The binder, an antibody Fv, covers a surface of a Bacteroidota protein annotated as a nuclear pore complex subunit. This surface takes in several strands, the C-terminal tail and one side of a neighbouring helix. Nothing here is measured: all structures and outcomes are computed predictions.

Target sequence: MEGLELNALKISGNSYRPEVDFNPQTGDLIISGRSILENSPKFYDPIMDWFKAYAHRPAEKTRFHIKLDYFNTSSSKSLLNIIEILDEMHQSGKHIEILWYYSDEDMEELGEDYSHMIDIPFSFLKLN

Starting binder: VH: QVQLVQSGAEVKKPGSSVKVSCKASGGTFSKYAISWVRQAPGQGLEWMGGILPLKGSTNYAQKFQGRVTITADESTSTAYMELSSLRSEDTAVYYCARGKPYDYYGPMDVWGKGTTVTVSS VL: QSVLTQPPSVSAAPGQKVTISCSGSSSNLGLLAPSWYQQLPGTAPKLLIYDNDKRPSGIPDRFSGSKSGTSATLGITGLQTGDEADYYCGTVDVSSSIVAVFGGGTKLTVL

Modelled complex:
Amino acid sequence: MEGLELNALKISGNSYRPEVDFNPQTGDLIISGRSILENSPKFYDPIMDWFKAYAHRPAEKTRFHIKLDYFNTSSSKSLLNIIEILDEMHQSGKHIEILWYYSDEDMEELGEDYSHMIDIPFSFLKLN
Amino acid sequence: QVQLVQSGAEVKKPGSSVKVSCKASGGTFSKYAISWVRQAPGQGLEWMGGILPLKGSTNYAQKFQGRVTITADESTSTAYMELSSLRSEDTAVYYCARGKPYDYYGPMDVWGKGTTVTVSS
Amino acid sequence: QSVLTQPPSVSAAPGQKVTISCSGSSSNLGLLAPSWYQQLPGTAPKLLIYDNDKRPSGIPDRFSGSKSGTSATLGITGLQTGDEADYYCGTVDVSSSIVAVFGGGTKLTVL
């Protein structure tokens, strides 16, 4: 197969877009910060493409760390689309976990809503 | 309310293996990760690993990687922990426990009563 | 050796207050909420506090939790002889692989 190695994806965050730090060798995939994007697909579509490529040869264990403090409705749909790619990988027998970090009950409830839509294991990690 | 019922005490020789069972009753089994936590005499609690029965996926603490095997049987709602190459320092009470659905690592609000394993020559 | 450090023992008289500390690091208590477990003599651990300061149903409000920096504290007021037990803090460590971690335990004696 050509294209043997998928590069890490790193995107610096700011006050309205999250930070992204995906390591395809370790399988530690981290999105953190705030996602208050007017054009959510412009930011998330390249990330979706990265996940589709990653799905062909994932790490032995994939842990998706979701450390979002805040996100709007369009970001919520984009996040769901990413989680659905991971769910397809999980259904095919890949080891996938989601670690959902939260500081308040609203964020906890959002994570629980996602977890009820799919069979990926969620670990809910209360921030200190 | 869900209960976790563990197998009885075991006495083992060094170099052998032990397999402890943990049967869940009174609730859904497949979506709850079952963790194994041990406690040596006079010592604290030590997380060994866990399994999500739904897919049979496991996570092990690095200290036990290679010696521990955790399995689950959905048809009997039973998880198993097997520890091989036993040494005297493996003498402990072995607990199974669980928390929220799908959560391997979070707070554990349901515990078995423990299984005493004694390793002596 | 425990990832989380607790004093080996504490003691106080019935009716008094006691606190039990738990020290960790930036990869565990500095990031993630503590939980606390009570282990009465000869019994399994019982969840006492989770998510920093929340009590499961049936745990009286004289048990409280708090956090500061990389440390957590369990508070017990109105001490009773039935509170004599071992107490463990717990959390998750994310420094290398994800693992649940516990403190070494604190023996509470009610004099």
């Amino acid at each position: 197969m050509e294209g043997l190695e998928l590069n890490a994806l790193k995107i610096s965050g700011n006050s309205y877009r999250p930070e992204v730090d995906f390591n395809p060798q370790t399988g530690d995939l981290i999105i953190s910060g705030r996602s208050i994007l007017e054009n959510s697909p412009k930011f998330y579509d390249p990330i979706m493409d990265w996940f589709k490529a990653y799905a062909h040869r994932p790490a032995e264990k994939t842990r998706f760390h979701i450390k979002l403090d805040y996100f709007n409705t369009s970001s919520s749909k984009s996040l769901l689309n990413i989680i659905e790619i991971l769910d397809e990988m999980h259904q095919s027998g890949k080891h996938i976990e989601i670690l959902w970090y939260y500081s308040d009950e609203d964020m906890e409830e959002l994570g629980e809503d996602y977890s009820h839509m799919i069979d990926i294991p969620f670990s809910f990690l209360k921030l200190n | 309310q869900v209960q976790l019922v563990q197998s009885g005490a075991e006495v083992k020789k060094p170099g052998s293996s032990v397999k402890v069972s943990c049967k869940a009753s009174g609730g859904t089994f497949s979506k709850y990760a079952i963790s194994w936590v041990r406690q040596a005499p006079g010592q604290g609690l030590e997380w060994m690993g866990g399994i999500l029965p739904l897919k049979g996926s496991t996570n092990y603490a690095q200290k036990f990687q290679g010696r521990v095997t955790i399995t689950a049987d959905e048809s009997t709602s039973t998880a198993y922990m097997e520890l091989s190459s036993l040494r005297s320092e493996d003498t402990a009470v072995y607990y199974c426990a669980r928390g929220k659905p799908y959560d391997y690592y979070g707070p554990m609000d349901v515990w078995g009563k423990g299984t005493t394993v004694t390793v002596s020559s | 050796q425990s990832v989380l450090t607790q004093p080996p023992s504490v003691s106080a008289a019935p009716g008094q207050k006691v606190t039990i500390s738990c020290s960790g690091s930036s990869s565990n208590l500095g990031l993630l909420a503590p939980s606390w477990y009570q282990q009465l003599p000869g019994t399994a651990p019982k969840l006492l506090i989770y998510d920093n300061d929340k009590r499961p149903s049936g745990i009286p409000d004289r048990f409280s939790g708090s956090k500061s920096g990389t440390s957590a504290t369990l508070g017990i007021t109105g001490l009773q002889t039935g509170d004599e037990a071992d107490y463990y803090c717990g959390t998750v460590d994310v420094s290398s692989s994800i693992v649940a971690v516990f403190g070494g335990g604190t023996k509470l004696t009610v004099l």

Numbering is sequential along each chain and follows no antibody scheme. At the start, light-chain CDR-L1 makes backbone hydrogen bonds with target Lys126 and Asn128, while heavy-chain Lys100 forms a salt bridge with target Glu108. Each round is compared with the parent, the best design so far.

## Round 1

With heavy-chain P101S, D103P and Y105W and light-chain I98Y in place, the binder is predicted to bind far worse. In the parent, light-chain Ile98 in CDR-L3 rests against target Leu99, while the three CDR-H3 positions make little or no contact. The variant cannot be placed reliably, so crowding by the larger tyrosine is only a possibility.

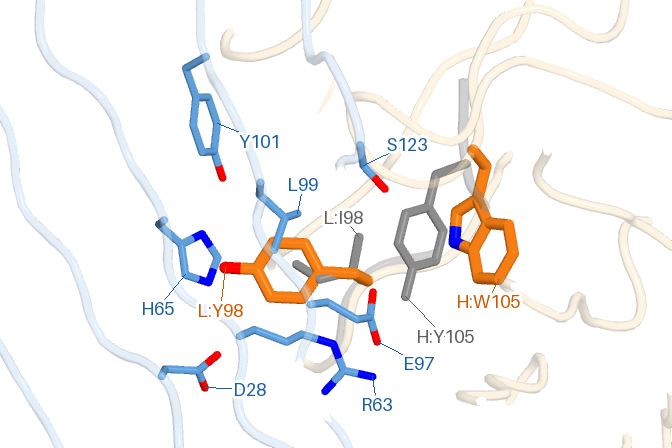
Light-chain I98Y and heavy-chain Y105W are overlaid on the parent's pose near target Leu99 and Ser123, with old side chains gray, new ones orange and target residues blue. Dashes in these pictures mark polar contacts in a single prediction; the discussion ignores those that don't recur across predictions.

## Round 2

The prediction for heavy-chain T58G and P101F with light-chain D51Y is a large loss in binding. Only light-chain Asp51, in CDR-L2, has a steady contact beforehand, against target Lys126. Removing an acid beside that lysine may be costly, but no dependable structure emerges to show it.

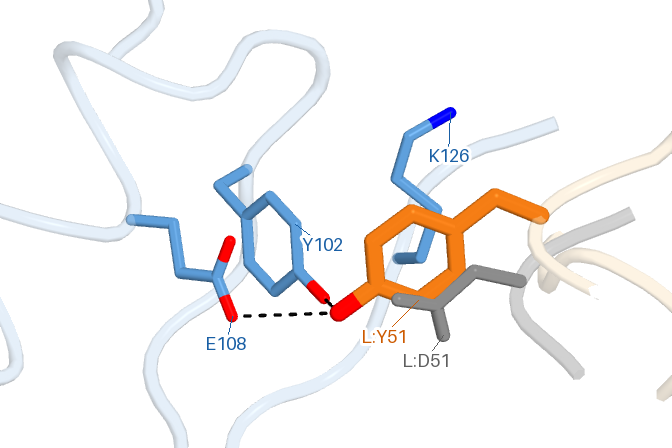
Light-chain D51Y is shown with target Tyr102, Glu108 and Lys126.

## Round 3

Following heavy-chain Y105E and light-chain L32V and D51E, the modelled complex shows impaired binding. Light-chain Leu32 in CDR-L1 spans target Tyr101 and Leu125, whereas the shorter valine reaches only Leu125. Light-chain Glu51 gains a salt bridge to target Lys126 but approaches the like-charged Glu108. Lost packing and repulsion may outweigh the additions, which include a hydrogen bond from heavy-chain Glu105 to target Ser123.

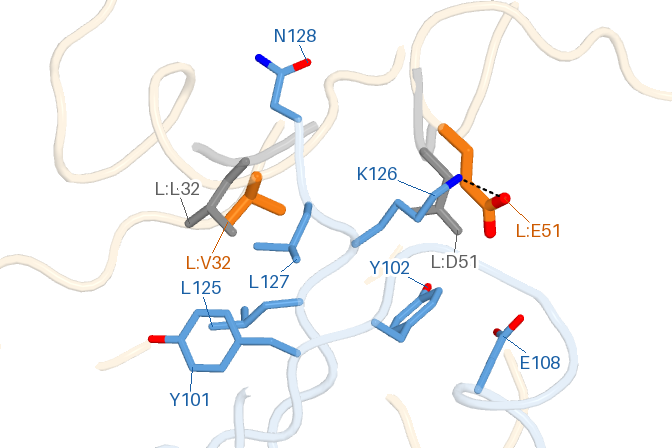
Light-chain L32V and D51E are shown with target Tyr101, Glu108, Leu125 and Lys126.

## Round 4

Heavy-chain D103N and Y104G with light-chain S96G are expected to give tighter binding, and this variant becomes the parent. Heavy-chain Asp103 only grazes target Phe124, but its neutral replacement hydrogen-bonds to target Tyr102. Heavy-chain Tyr102 also gains packing against target His116, while neither glycine contacts much. Shedding a negative charge may suit a site bordered by glutamates, though no mutation is tested alone.

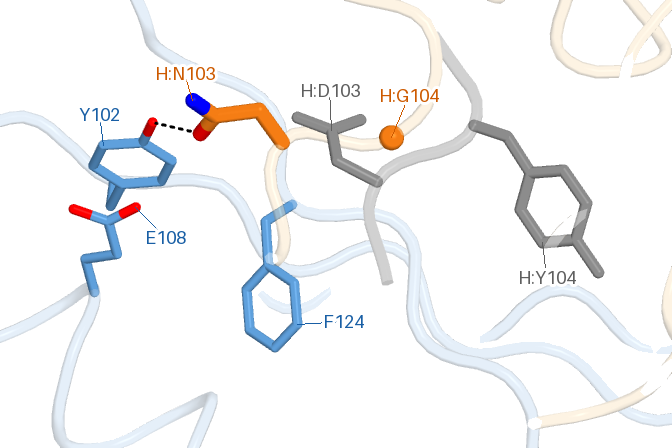
Heavy-chain D103N and Y104G appear with target Tyr102, Glu108 and Phe124, the old binder overlaid on the new pose.

## Round 5

For heavy-chain K55Q and N103F with light-chain V94I, computed binding falls far below the parent's. In this parent, heavy-chain Lys55 in CDR-H2 hydrogen-bonds to the backbone of target Ser115, Ile118 and Ile120. An ammonium group suits such a cluster of carbonyls better than a neutral amide does. Phenylalanine also cannot make the side-chain hydrogen bonds of heavy-chain Asn103. Either could matter, as the variant's placement is unresolved.

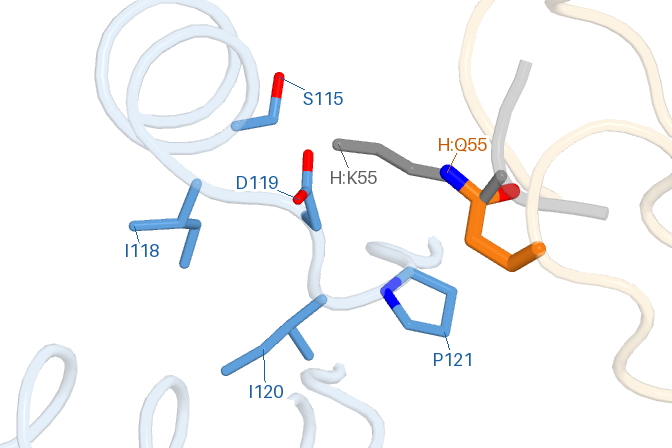
Heavy-chain K55Q is shown with target Ser115, Ile118 and Ile120.

## Round 6

With heavy-chain K55S and light-chain L32R and G96T in place, predicted binding is much worse. No trustworthy pose results. Serine is probably too short to reach the target's carbonyl cluster, and arginine brings a charge to the hydrophobic patch at target Tyr101 and Leu125.

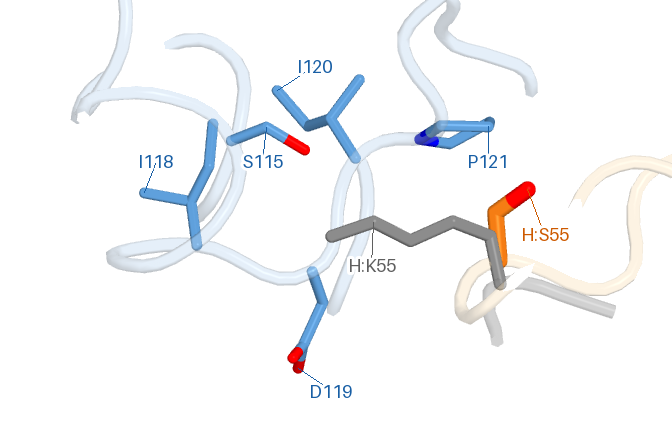
Heavy-chain K55S is overlaid on the parent's pose beside target Ser115, Ile118 and Ile120.

## Round 7

The prediction for heavy-chain L52Y and K55Q with light-chain L31W and L32W is a large loss. The parent's two light-chain leucines together cover target Tyr101, Leu125 and Leu127. Tryptophans may overfill that space, and heavy-chain Lys55 is gone again, but the new contacts are too uncertain to read.

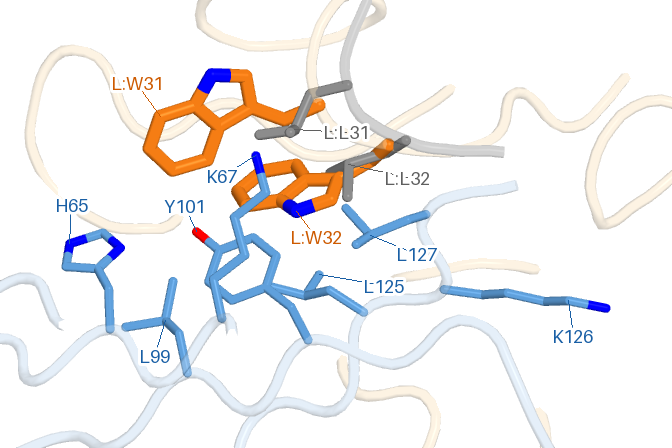
Light-chain L31W and L32W are shown with target Tyr101, Leu125 and Leu127.

## Round 8

Following heavy-chain K55R and S57G and light-chain L31F and D51G, modelled binding is severely impaired. The binder shifts, and heavy-chain Arg55 bonds to the backbone of target His90 instead of the carbonyl cluster. Packing against target Pro121 and Leu127 is lost at the mutated positions, and light-chain Gly51 scarcely reaches Lys126. Positive charge alone may therefore be insufficient at heavy-chain position 55.

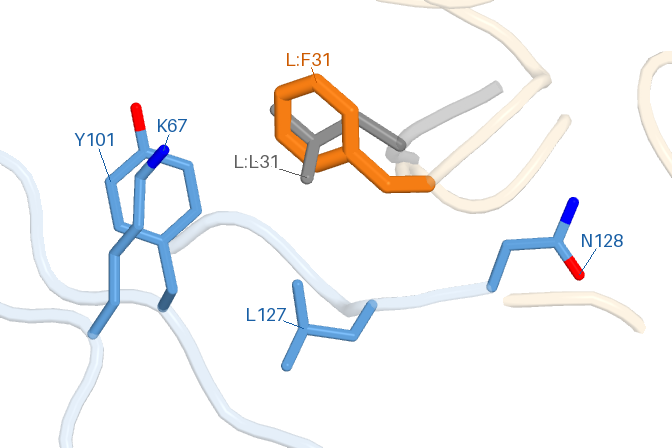
Light-chain L31F is shown with target Tyr101, Leu127 and Asn128.

## Round 9

Light-chain D53N, S97D and I98V are expected to tighten binding, and all three pass into the parent. In CDR-L3, Ser97 only brushes target Arg63, whereas aspartate forms salt bridges with both Lys61 and Arg63. Light-chain Val98 keeps the contact with target Leu99, and light-chain Asn53 has no steady partner. Charge pairing is the likeliest explanation, although it is not isolated.

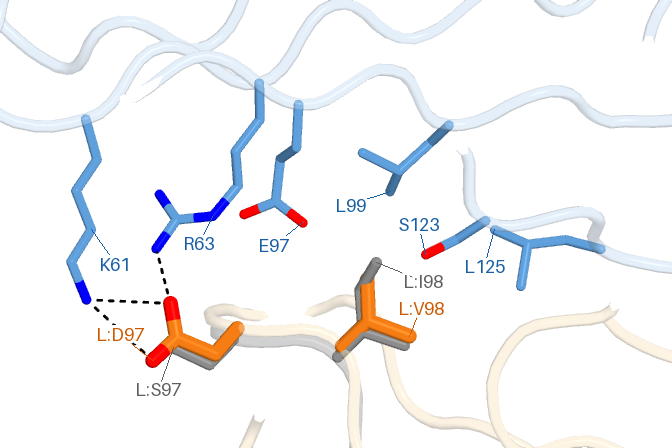
Light-chain I98V and S97D are shown with target Lys61, Arg63 and Leu99.

## Round 10

For light-chain L31N, N52L and V94Y, the computed result is a steep loss. The parent's light-chain Leu31 lies against target Tyr101 and Leu127, and its Asn52 against target Asn128. Reversing the polarity of both side chains may mismatch them with their partners, though the variant finds no clear binding position.

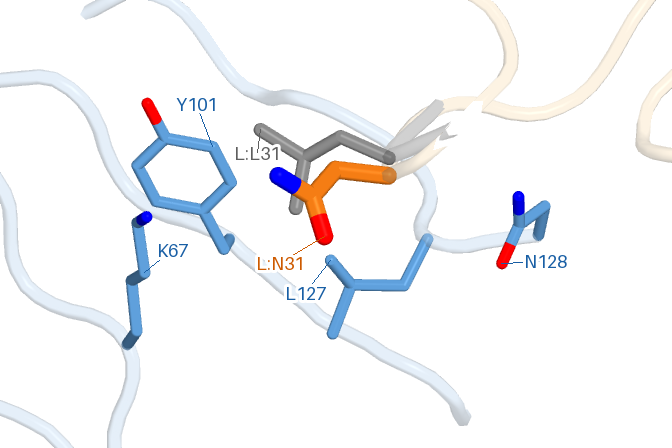
Light-chain L31N is overlaid on the parent's pose near target Tyr101, Leu127 and Asn128.

## Round 11

With light-chain L32Y, D51P and N52S in place, the binder is predicted to bind far more weakly. The original residues meet target Tyr101, Leu125, Lys126 and Asn128. The new geometry is uncertain, but proline cannot keep the salt bridge that light-chain Asp51 makes to target Lys126 in this parent, and tyrosine may fit poorly in leucine's space.

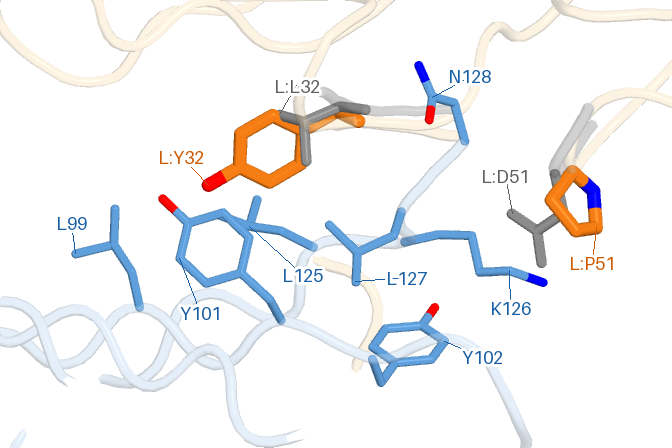
Light-chain L32Y and D51P are overlaid on the parent's pose near target Tyr101, Leu125 and Lys126.

## Round 12

The prediction for light-chain G30A, L32G and V98A is a large loss. The last two remove carbon atoms that cover target Tyr101, Leu125 and Leu99. The first could disturb the loop whose backbone bonds to target Asn128. Without a reliable complex, both explanations remain inferences.

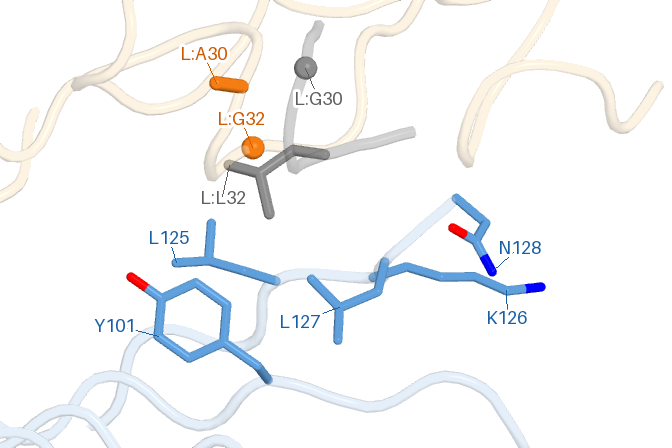
Light-chain L32G and G30A are shown with target Tyr101, Leu125 and Asn128.

## Round 13

Following heavy-chain A33G and Y105V and light-chain N28I and P34A, modelled binding improves, giving a new parent. None of these positions steadily touches the target before or after, so their own contacts do not explain the gain. Elsewhere, light-chain Leu32 takes over target Leu127 from light-chain Leu31, and light-chain Asn52 and Lys67 gain hydrogen bonds to target Asn128. Light-chain Asp51 loses its salt bridge. The loops may be settling differently.

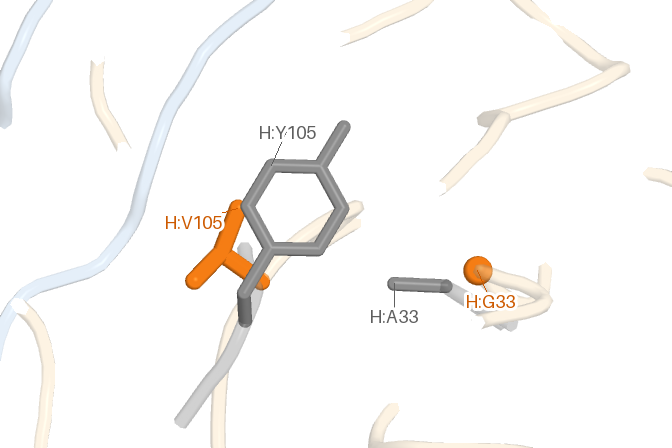
Heavy-chain Y105V and A33G are shown, with no target residue near enough to draw.

## Round 14

Heavy-chain K55M and V105Y with light-chain L31F and L32Q are expected to give much looser binding. The variant has no well-defined pose. Methionine resembles lysine in shape but cannot donate hydrogen bonds to the carbonyl cluster. Glutamine probably suits target Tyr101, Leu125 and Leu127 less well than leucine does.

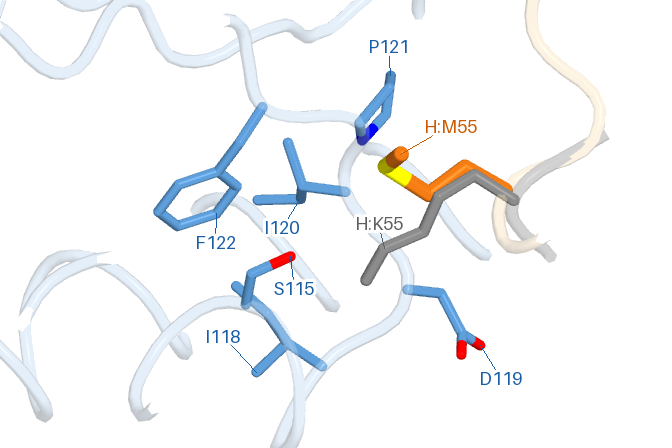
Heavy-chain K55M is overlaid on the parent's pose beside target Ser115, Ile118 and Ile120.

## Round 15

For light-chain G96S, D97S and V98L, computed binding drops sharply. Serine forfeits both salt bridges to target Lys61 and Arg63. Light-chain Leu98 spreads over target Leu99, Ser123 and Leu125, while light-chain Val94 loses its packing on both leucines. New backbone hydrogen bonds from CDR-L3 to target Arg63 apparently do not compensate.

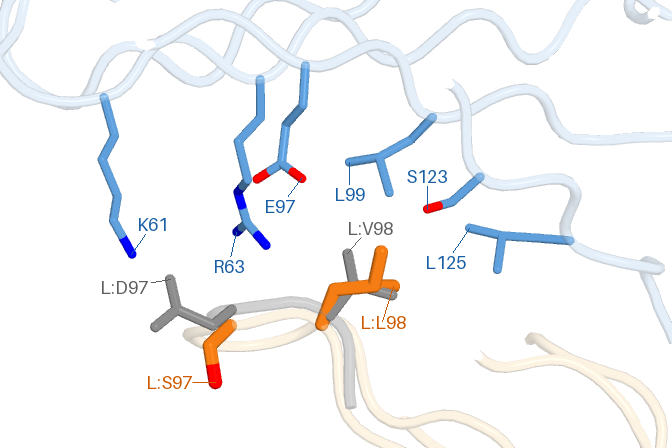
Light-chain V98L and D97S are shown with target Lys61, Arg63, Leu99 and Leu125.

## Round 16

With heavy-chain P101I and light-chain A33S, D51F and V94Y in place, predicted binding is far worse. In the parent, light-chain Ala33 and Asp51 both contact target Lys126, and light-chain Val94 sits against target Leu99 and Leu125. The aromatic replacements may be too bulky, but the model offers no firm arrangement to check.

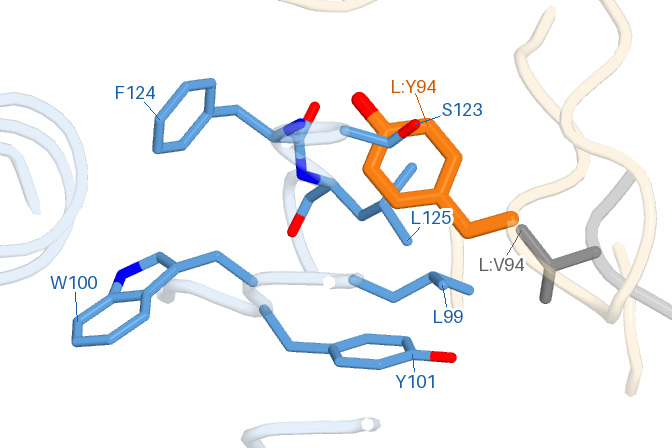
Light-chain V94Y is overlaid on the parent's pose near target Leu99, Tyr101 and Leu125.

## Round 17

The prediction for heavy-chain Y102F with light-chain N52R and D97H is a loss. Heavy-chain Phe102 keeps its packing on target Glu112 and Phe124 and adds His116. However, light-chain His97 lacks both salt bridges. Light-chain Arg52 bonds to the backbone of target Leu127 but brings positive charge near Lys126, and several hydrogen bonds to target Asn128 disappear. These polar costs plausibly dominate.

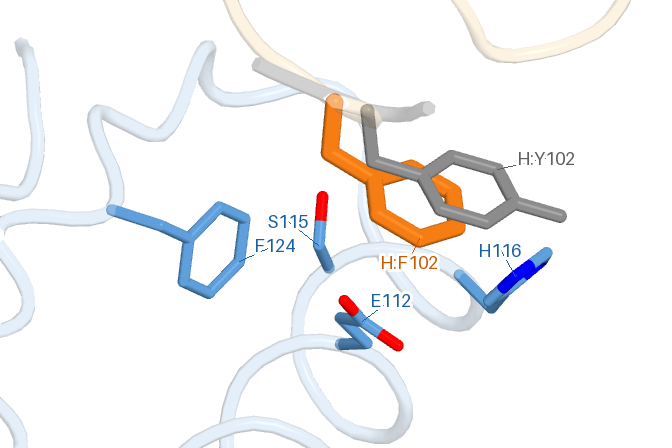
Heavy-chain Y102F is shown with target Glu112, His116 and Phe124.

## The design and its target

The best design comes from round 13 and carries the mutations of rounds 4, 9 and 13. It is predicted to bind far better than the start, with a confidently modelled interface.

Final binder: VH: QVQLVQSGAEVKKPGSSVKVSCKASGGTFSKYGISWVRQAPGQGLEWMGGILPLKGSTNYAQKFQGRVTITADESTSTAYMELSSLRSEDTAVYYCARGKPYNGVGPMDVWGKGTTVTVSS VL: QSVLTQPPSVSAAPGQKVTISCSGSSSILGLLAASWYQQLPGTAPKLLIYDNNKRPSGIPDRFSGSKSGTSATLGITGLQTGDEADYYCGTVDVSGDVVAVFGGGTKLTVL

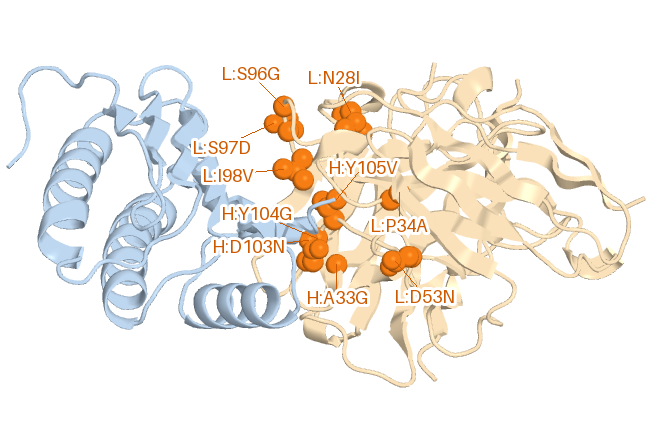
The final complex shows the target in pale blue and the binder in pale orange, with side chains that differ from the start as orange spheres.

On the heavy chain, the predictions favor Lys55 for the backbone carbonyls of target Ser115, Ile118 and Ile120, and Lys100 opposite target Glu108. They also favor an aromatic ring at heavy-chain position 102 and asparagine at 103, both against target Phe124.

On the light chain, they favor a CDR-L1 backbone paired with target Lys126 and Asn128, supported by light-chain Asp51, Asn52 and Lys67. Modest aliphatic side chains, light-chain Leu32, Val92, Val94 and Val98, suit the patch formed by target Leu99, Tyr101, Leu125 and Leu127. An acid at light-chain position 97 complements target Lys61 and Arg63.

The predictions disfavor replacing heavy-chain Lys55, removing that acid, or covering the hydrophobic patch with bulky aromatic, polar or very small side chains. Because every round changes several residues, these preferences are inferred from recurring patterns.